# Designing a nanobody against a TPM domain-containing protein

The target is a TPM domain-containing protein from unclassified Acidobacteriota.

Target sequence: MIQLTCLAITLAALTTSAPPLLAQPRPIIQVAIDVQGVGPAASDAAAKLFGDIRKGLEAASDIQVISRADARRVVRVLVSAAGSVYGASLIVTERYDRETLMVLGIEDDDLAGRMMMLQIVNEHQGFAGTDLAEIGRRIVATLNDGVFAALRSIGKP

Starting nanobody, numbered sequentially: QVQLVESGGGLVQAGGSLRLSCVVSGSVSGISGVGWYRQAPGKQRELVAAISSGGIPRYVDSVKGRFTISKDNAKKTVYLQMNSLKPEDTADYFCNLYVLGRLFGNVWGQGTQVTVSS

Predicted starting complex, target first:
């Protein structure tokens, strides 16, 4: 089992909290889920993994799974199967919005439009094993410990 | 590690002025920007003004002509000068740092309260 990318994210994510004088509810984190199988052998595994990941994410009251067309943030999983062994790669992507580009000083409308089409990779990790349900739980845990922990610390929808 | 600390909020009469400060500790490299945001009770956090690492200021329409964003690179501080304050400007004010290419480059301070009385 390989875990390649967690340490630097964890340190950045833990530095902020809401002050107690102004109680603010955490905003809803909106994501889409995109699980695809490599070839027909992984088709059933992809469907199961999608369901397990969706269920695991929606167990938290501050996460809403939305359609790919509406989402700036996408949990992307590519799953492969060889016999009883599964591999999965997790990538979380995000697009810039116009406000972020404005803060960065990107003023040209054509450049900003092109940059809003770029996908920023915010999380990536590989998984392997014979227990597909356990792979799903580990993907959810990785998301909760990484990108979602960071989002919760800054309060961004 | 980068941290942001806001200060300068308080209670002020309508028509008055305040200057908010956002002190950035740590090193930032590459294309970046600092935005001042505000959040009134029951409302979403909204951008008020921004200044890029290249020094380009931007304002939302509701504050143009009244607010000025600036920076002092030697002090690693971004200022928001707020003049001609209105009760509608009452909010918690936050600074945020964005760094090009990093999701987790968004760094928020804890905020400073501004209350504008009639």
């Amino acid at each position: 089992m390989i875990q390649l990318t967690c340490l630097a994210i964890t340190l950045a994510a833990l530095t902020t909290s809401a002050p107690p004088l102004l109680a603010q509810p955490r905003p809803i984190i909106q994501v889409a889920i995109d699980v695809q199988g490599v070839g027909p052998a992984a088709s059933d595994a992809a469907a199961k993994l999608f369901g397990d990941i969706r269920k695991g994410l929606e167990a938290a009251s501050d996460i809403q799974v939305i359609s790919r067309a509406d989402a700036r943030r996408v949990v992307r999983v590519l799953v492969s199967a060889a016999g009883s062994v599964y591999g999965a790669s997790l990538i979380v992507t995000e697009r810039y919005d116009r406000e972020t580009l404005m803060v960065l000083g990107i003023e040209d409308d054509d450049l900003a439009g092109r940059m809003m089409m770029l996908q920023i990779v915010n999380e990536h990790q590989g998984f392997a094993g014979t227990d597909l349900a356990e792979i799903g739980r580990r993907i959810v845990a990785t998301l909760n410990d990484g990108v979602f922990a960071a989002l919760r610390s800054i309060g961004k929808p | 590690q980068v941290q942001l600390v806001e200060s300068g909020g308080g209670l002020v009469q309508a028509g008055g002025s305040l200057r908010l400060s956002c002190v950035v500790s740590g090193s930032v490299s590459g294309i970046s920007g600092v935005g001042w945001y505000r959040q009134a009770p029951g409302k979403q956090r909204e951008l008020v003004a921004a200044i890029s690492s290249g020094g380009i200021p931007r304002y939302v329409d509701s504050v143009k002509g009244r607010f000025t964003i600036s920076k002092d690179n030697a002090k690693k501080t971004v200022y928001l000068q707020m003049n001609s304050l209105k009760p509608e400007d009452t909010a918690d004010y936050f600074c945020n740092l964005y760094v090009l290419g990093r999701l987790f480059g968004n760094v928020w301070g804890q905020g400073t309260q501004v209350t504008v009385s009639s």

Every structure and binding outcome here comes from computation rather than experiment.

## Candidate 1

Owing to V34I, Y98K and F104L, the modelled complex strengthened. The pose shifted, and CDR3 position 104 changed partners: phenylalanine had packed against target V147 and A150, whereas leucine met target T100 and hydrogen-bonded through its backbone to target E94. The nanobody's K98 kept tyrosine's contacts with target T100, V103 and L104, and its I34 still only grazed target V103. The new hydrogen bond may have helped, though no substitution was tested alone. This design became the template.

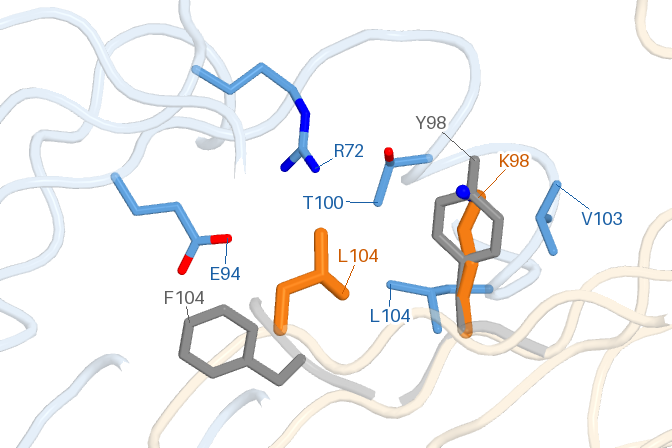
F104L and Y98K near target E94, T100 and V103, with old side chains in gray (overlaid on the new pose), new ones in orange and target residues in blue. Each close-up shows one of several predicted models, with close polar atoms joined by dashes; a bond that most other predictions lack is treated as absent in the text.

## Candidate 2

As a result of I56T, K98Y and L104Q, predicted affinity fell sharply. In CDR2, threonine barely reached target E107, which isoleucine had packed against. In CDR3, glutamine lost leucine's hydrogen bond to target E94 and its packing on target T100. Tyrosine kept lysine's partners, so the two polar replacements were the likelier cause.

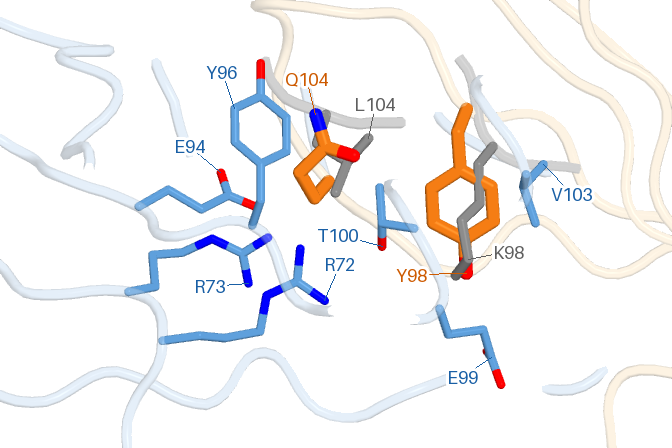
L104Q and K98Y near target E94, T100 and V103.

## Candidate 3

G35H, L100R and R102N were expected to weaken binding greatly. No reliable pose emerged, leaving the new contacts unknown. In the template, CDR3's L100 lay against target Y96 and L104, while R102 skimmed target N122 and A150. CDR1's G35 sat beside target V103, where a histidine ring may not have fitted.

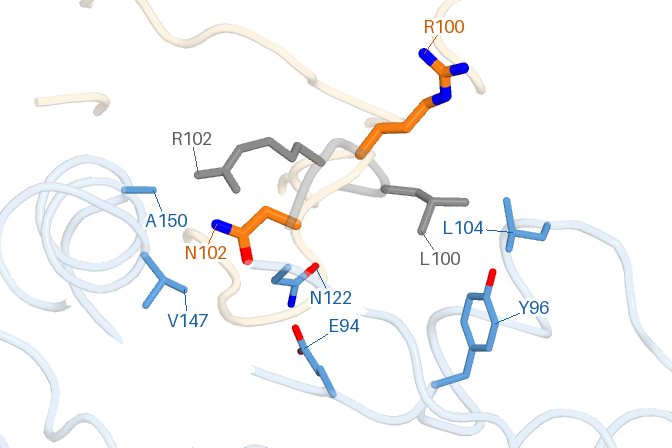
L100R and R102N near target Y96, L104 and N122.

## Candidate 4

Owing to G35H, S52G and R58L, the modelled complex weakened severely and could not be placed with confidence. In CDR2, S52 had brushed target residues 103–105, and R58 had rested on target M102. This second loss involving G35H added to the suspicion of crowding without proving it.

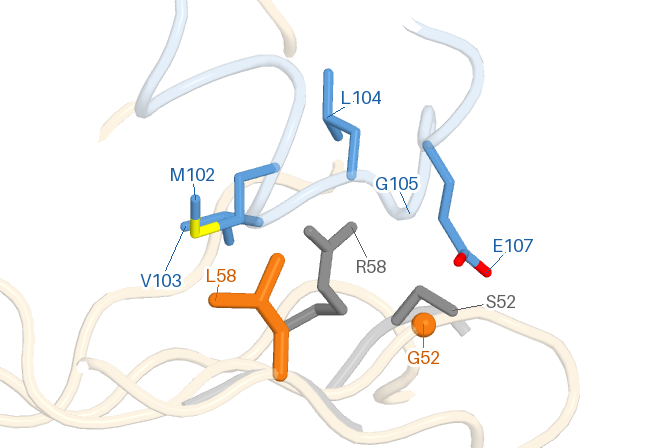
R58L and S52G, overlaid on the template's pose, near target M102, V103 and L104.

## Candidate 5

As a result of S32A, S52Y and L100I, much of the predicted affinity was lost. The pose was too uncertain to interpret. Both nanobody serines had lightly touched target V103 and L104, so tyrosine may have been too bulky there. Isoleucine's branching could also have altered CDR3's fit against target Y96.

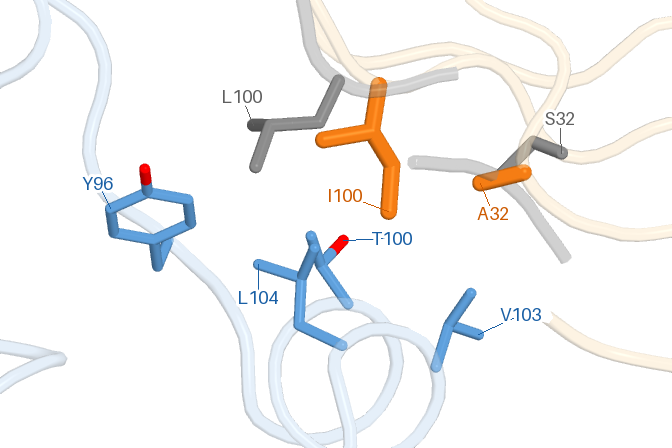
L100I and S32A near target Y96, V103 and L104.

## Candidate 6

S32N, G33I and R58N were expected to impair binding badly. Again, no dependable pose was found. The two CDR1 substitutions enlarged small residues bordering target V103 and L104, possibly crowding that helix, while asparagine shortened the CDR2 side chain that had reached target M102.

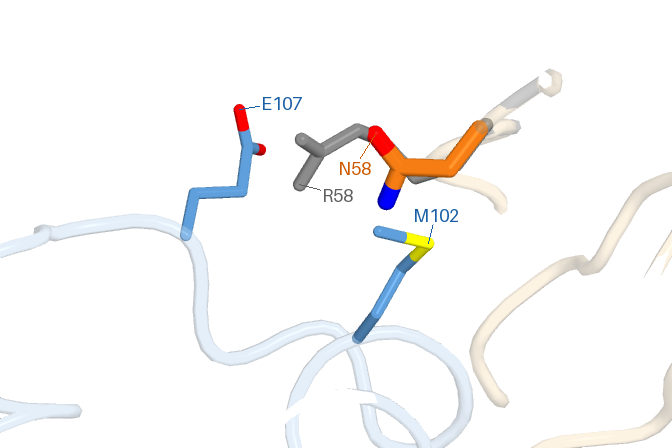
R58N, overlaid on the template's pose, near target M102 and E107.

## Candidate 7

Owing to I34L, L103V and G105E, the modelled complex weakened. CDR3's L103 had nestled among target N122, V147, A150 and L151, but valine here merely brushed target E94. Leaving that largely hydrophobic patch probably outweighed a new contact between framework D92 and target Q24. Nanobody positions 34 and 105 stayed on the fringes of target V103 and I154, respectively.

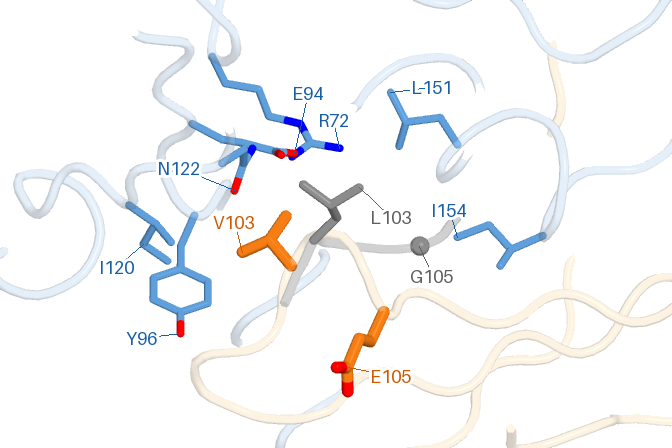
L103V and G105E near target E94, N122, L151 and I154.

## Candidate 8

As a result of I34L, L104V and G105Y, predicted affinity declined. In CDR3, tyrosine packed against target I154, which glycine had hardly touched. Valine kept the contact with target T100 and added target Y96, but lost the backbone hydrogen bond to target E94, which may have mattered more. The nanobody's L34 remained marginal.

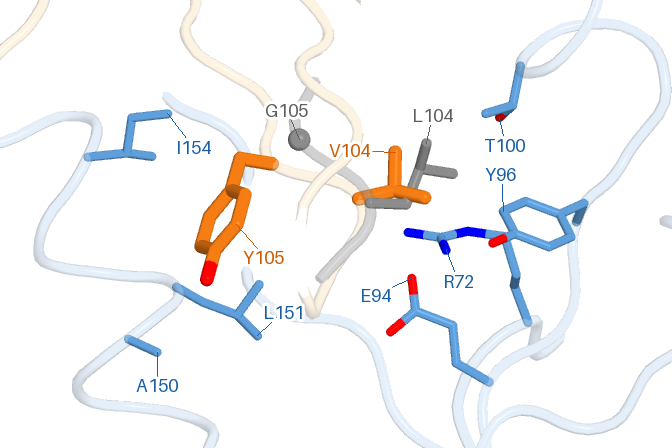
L104V and G105Y near target E94, Y96, T100 and I154.

## Candidate 9

I31L, A50V and L103Y were expected to weaken binding. In CDR3, tyrosine kept all four of leucine's partners and added a hydrogen bond to the backbone of target N122. CDR1's L31 still met target L104. CDR2's V50 reached target M102 as well as V103, but framework L47 lost its contact with target V103. Valine may have displaced it, although the contacts did not clearly explain the decline.

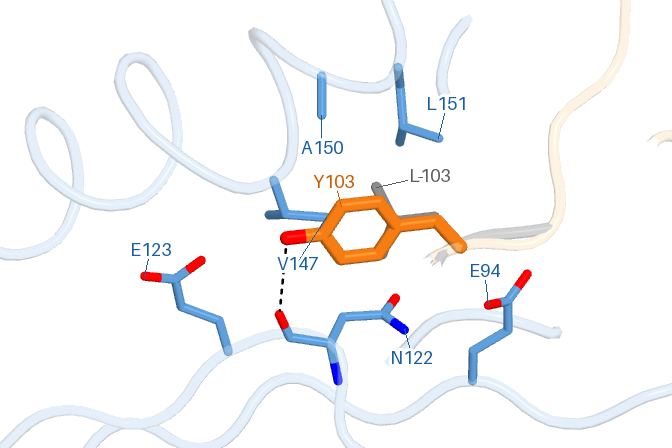
L103Y near target N122, V147, A150 and L151.

## Candidate 10

Owing to S32V, I51S and L103V, the modelled complex became far weaker. The pose shifted. The nanobody's V32 and S52 now packed against target L104, and its R102 gained a backbone hydrogen bond to target N122 and a salt bridge to target E123. Its V103 kept leucine's partners except target V147, and position 51 stayed peripheral.

However, three contacts along one target helix disappeared: nanobody L47 with target E99, nanobody K98 with target T100, and nanobody L100 with target L104. The gains apparently could not offset that looser grip.

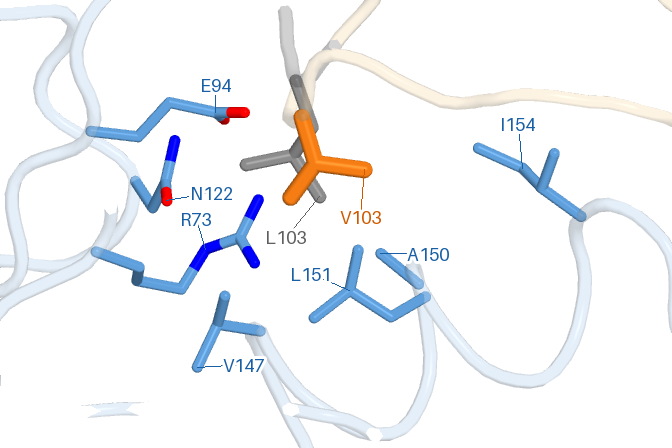
L103V near target N122, V147, A150 and L151.

## Candidate 11

As a result of I31L, I51F and L104N, predicted affinity dropped steeply. No trustworthy pose remained. The nanobody's I31 had packed on target L104, and its I51 had barely met target V103. As in candidate 2, a polar amide replaced the CDR3 leucine beside target T100, suggesting a preference for a nonpolar side chain there.

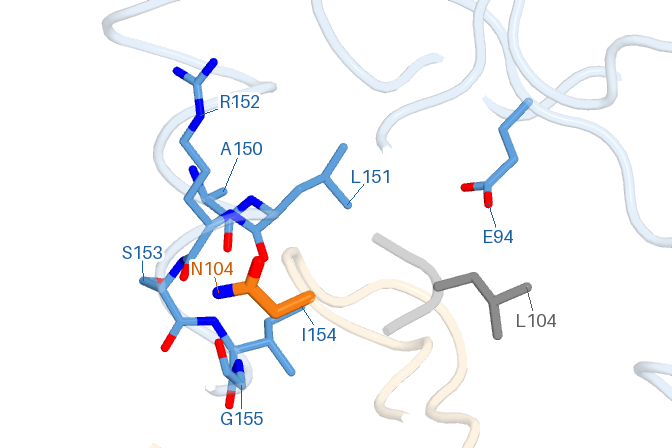
L104N, overlaid on the template's pose, with target E94, L151 and I154.

## Candidate 12

S52N, I56R and V99A were expected to reduce binding. Locally, CDR2 looked improved. Asparagine turned serine's glancing contacts into packing on target L104 and G105, with a hydrogen bond to the former's backbone. Arginine kept isoleucine's contact with target E107 and added a salt bridge. CDR3 position 99 still barely touched target L104. The pose shifted, but these contacts did not account for the loss.

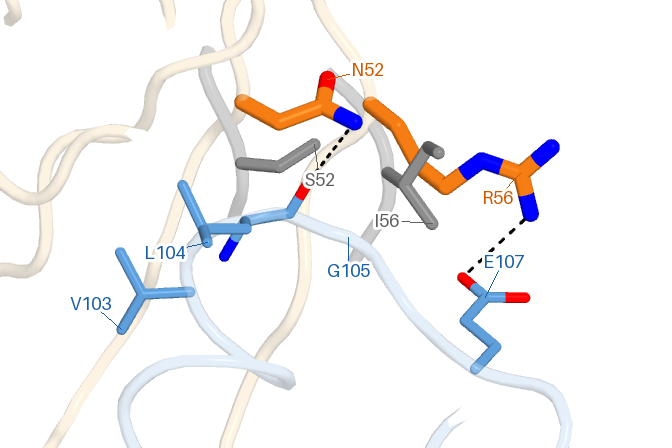
S52N and I56R near target L104, G105 and E107.

## Candidate 13

Owing to A50P, L103N and L104W, the modelled complex weakened. The pose moved, and the two CDR3 residues roughly traded places. Tryptophan took over the patch formed by target N122, V147, A150 and L151, hydrogen-bonding to N122. Asparagine moved to target E94, Y96 and I120 and bonded to the backbone of target R95. CDR2's proline added target M102 to alanine's contact. The rearrangement gave up the backbone bond to target E94, one possible cost.

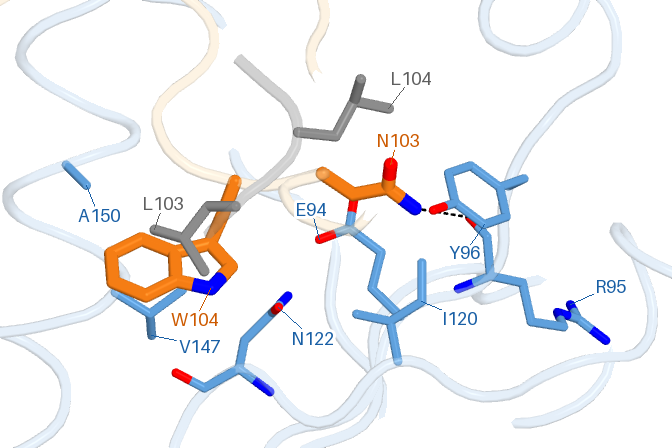
L103N and L104W near target E94, Y96, N122 and A150.

## Candidate 14

As a result of R58H, L100S and L103V, predicted affinity rose. In CDR3, serine replaced leucine's packing on target Y96 and L104 with a hydrogen bond to Y96. Valine held target N122, A150 and L151, giving up V147, and CDR2's histidine kept arginine's contact with target M102. Elsewhere, nanobody S52 gained packing on target L104, nanobody I56 reached target G105, and nanobody R102 made a backbone hydrogen bond to target N122.

L103V had also appeared in two losing candidates, so the benefit seemed to depend on the combination, perhaps because a smaller residue 100 let the loops settle closer. This design became the template.

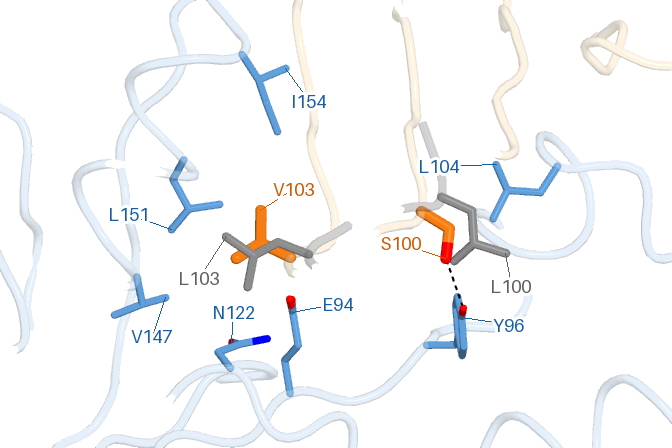
L103V and L100S near target Y96, L104, N122 and L151.

## Candidate 15

I34M, I56A and R102P were expected to weaken binding substantially. In the new template, CDR3's R102 side chain formed a salt bridge with target E123 and bonded to the backbone of target N122. Proline could do neither, keeping only the hydrogen bond from its own backbone. CDR2's alanine lost isoleucine's packing on target G105 and E107, while M34 stayed marginal.

Nanobody Q1 also let go of target R152 and G155, and nanobody S52 of target L104. Together, these losses probably outweighed new CDR3 packing on target T100 and L104.

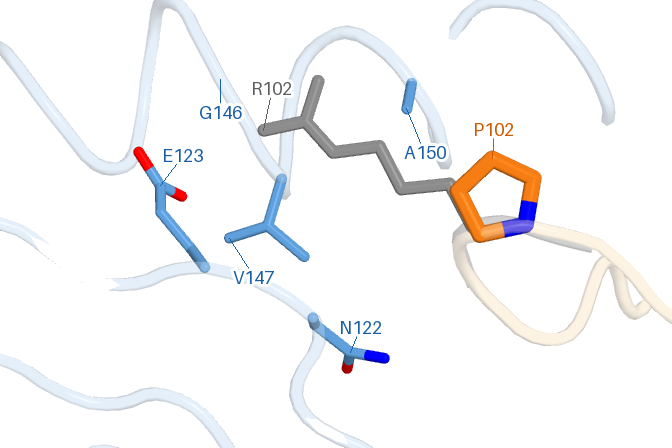
R102P near target N122 and E123.

## Candidate 16

Owing to S32G, G33A and V103T, the modelled complex weakened drastically and had no well-defined pose. Threonine introduced a hydroxyl where CDR3's valine had met target N122 and the nonpolar A150 and L151. The CDR1 substitutions beside target V103 and L104 could equally have been responsible.

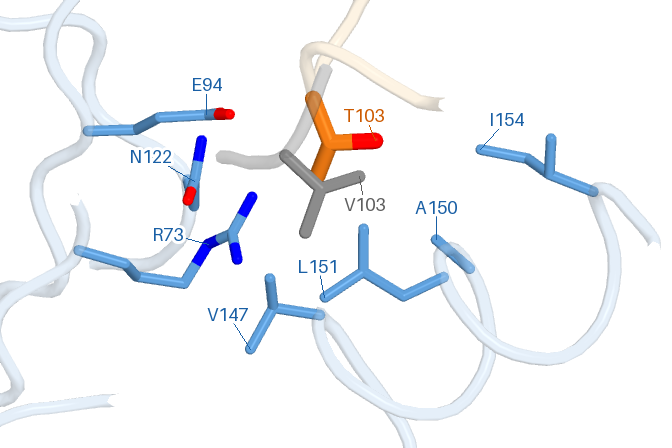
V103T near target N122, A150 and L151.

## Candidate 17

As a result of G33A, G35D and S100G, predicted affinity fell a long way. No convincing pose was obtained. Glycine removed the CDR3 hydroxyl that had bonded to target Y96. CDR1 meanwhile lost two glycines and acquired a charge beside the hydrophobic target V103. Either change could have unsettled the interface.

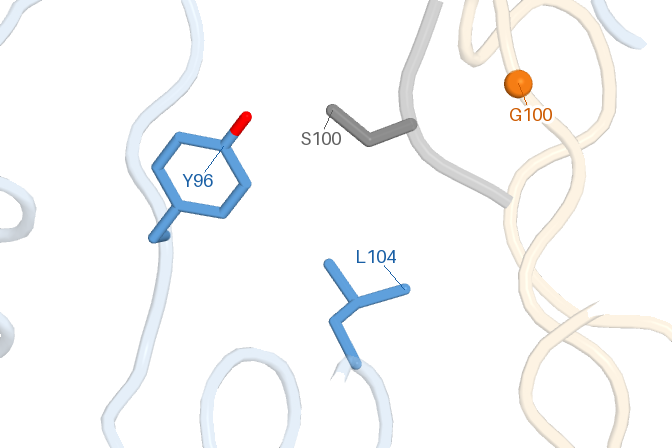
S100G, overlaid on the template's pose, near target Y96 and L104.

## What this target wants from a binder

Candidate 14 was the best design, carrying V34I, R58H, Y98K, L100S, L103V and F104L. It was predicted to bind far better than the starting nanobody, with moderate confidence in its interface.

Final sequence: QVQLVESGGGLVQAGGSLRLSCVVSGSVSGISGIGWYRQAPGKQRELVAAISSGGIPHYVDSVKGRFTISKDNAKKTVYLQMNSLKPEDTADYFCNLKVSGRVLGNVWGQGTQVTVSS

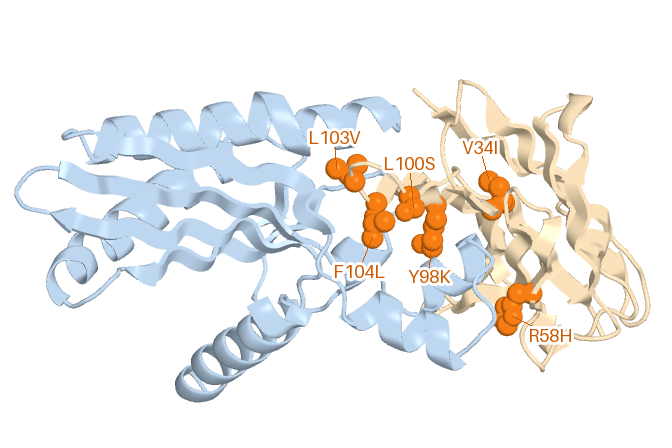
The final complex, with the target in pale blue, the nanobody in pale orange and side chains that differ from the start as orange spheres.

The predictions favor a close fit around the target helix spanning E99 to L104. The nanobody covered it with hydrophobic I31, L47 and A50, small S52, the H58 ring and the long K98 side chain, while its Y37 hydrogen-bonded to target E99. Its I56 packed on the adjoining target G105 and E107. At the edge, its Q1, V2 and V107 held target residues 152–156, and its F94 and W108 met target P25.

In CDR3, the favored combination was a small hydroxyl-bearing residue at 100 for target Y96, arginine at 102 for target N122 and E123, and an aliphatic residue at 103 for target A150 and L151. Leucine suited nanobody position 104, where it finally packed on target E94, Y96 and I120 and kept its backbone bond to E94.

The predictions argue against replacing CDR1's S32, G33 or G35, shrinking the nanobody's I56, or making its positions 103 and 104 polar. Because substitutions always came in threes, these are patterns rather than isolated effects. Overall, the models favor preserving the helix packing and the CDR3 hydrogen bonds together, since extra contacts alone repeatedly failed to improve predicted binding.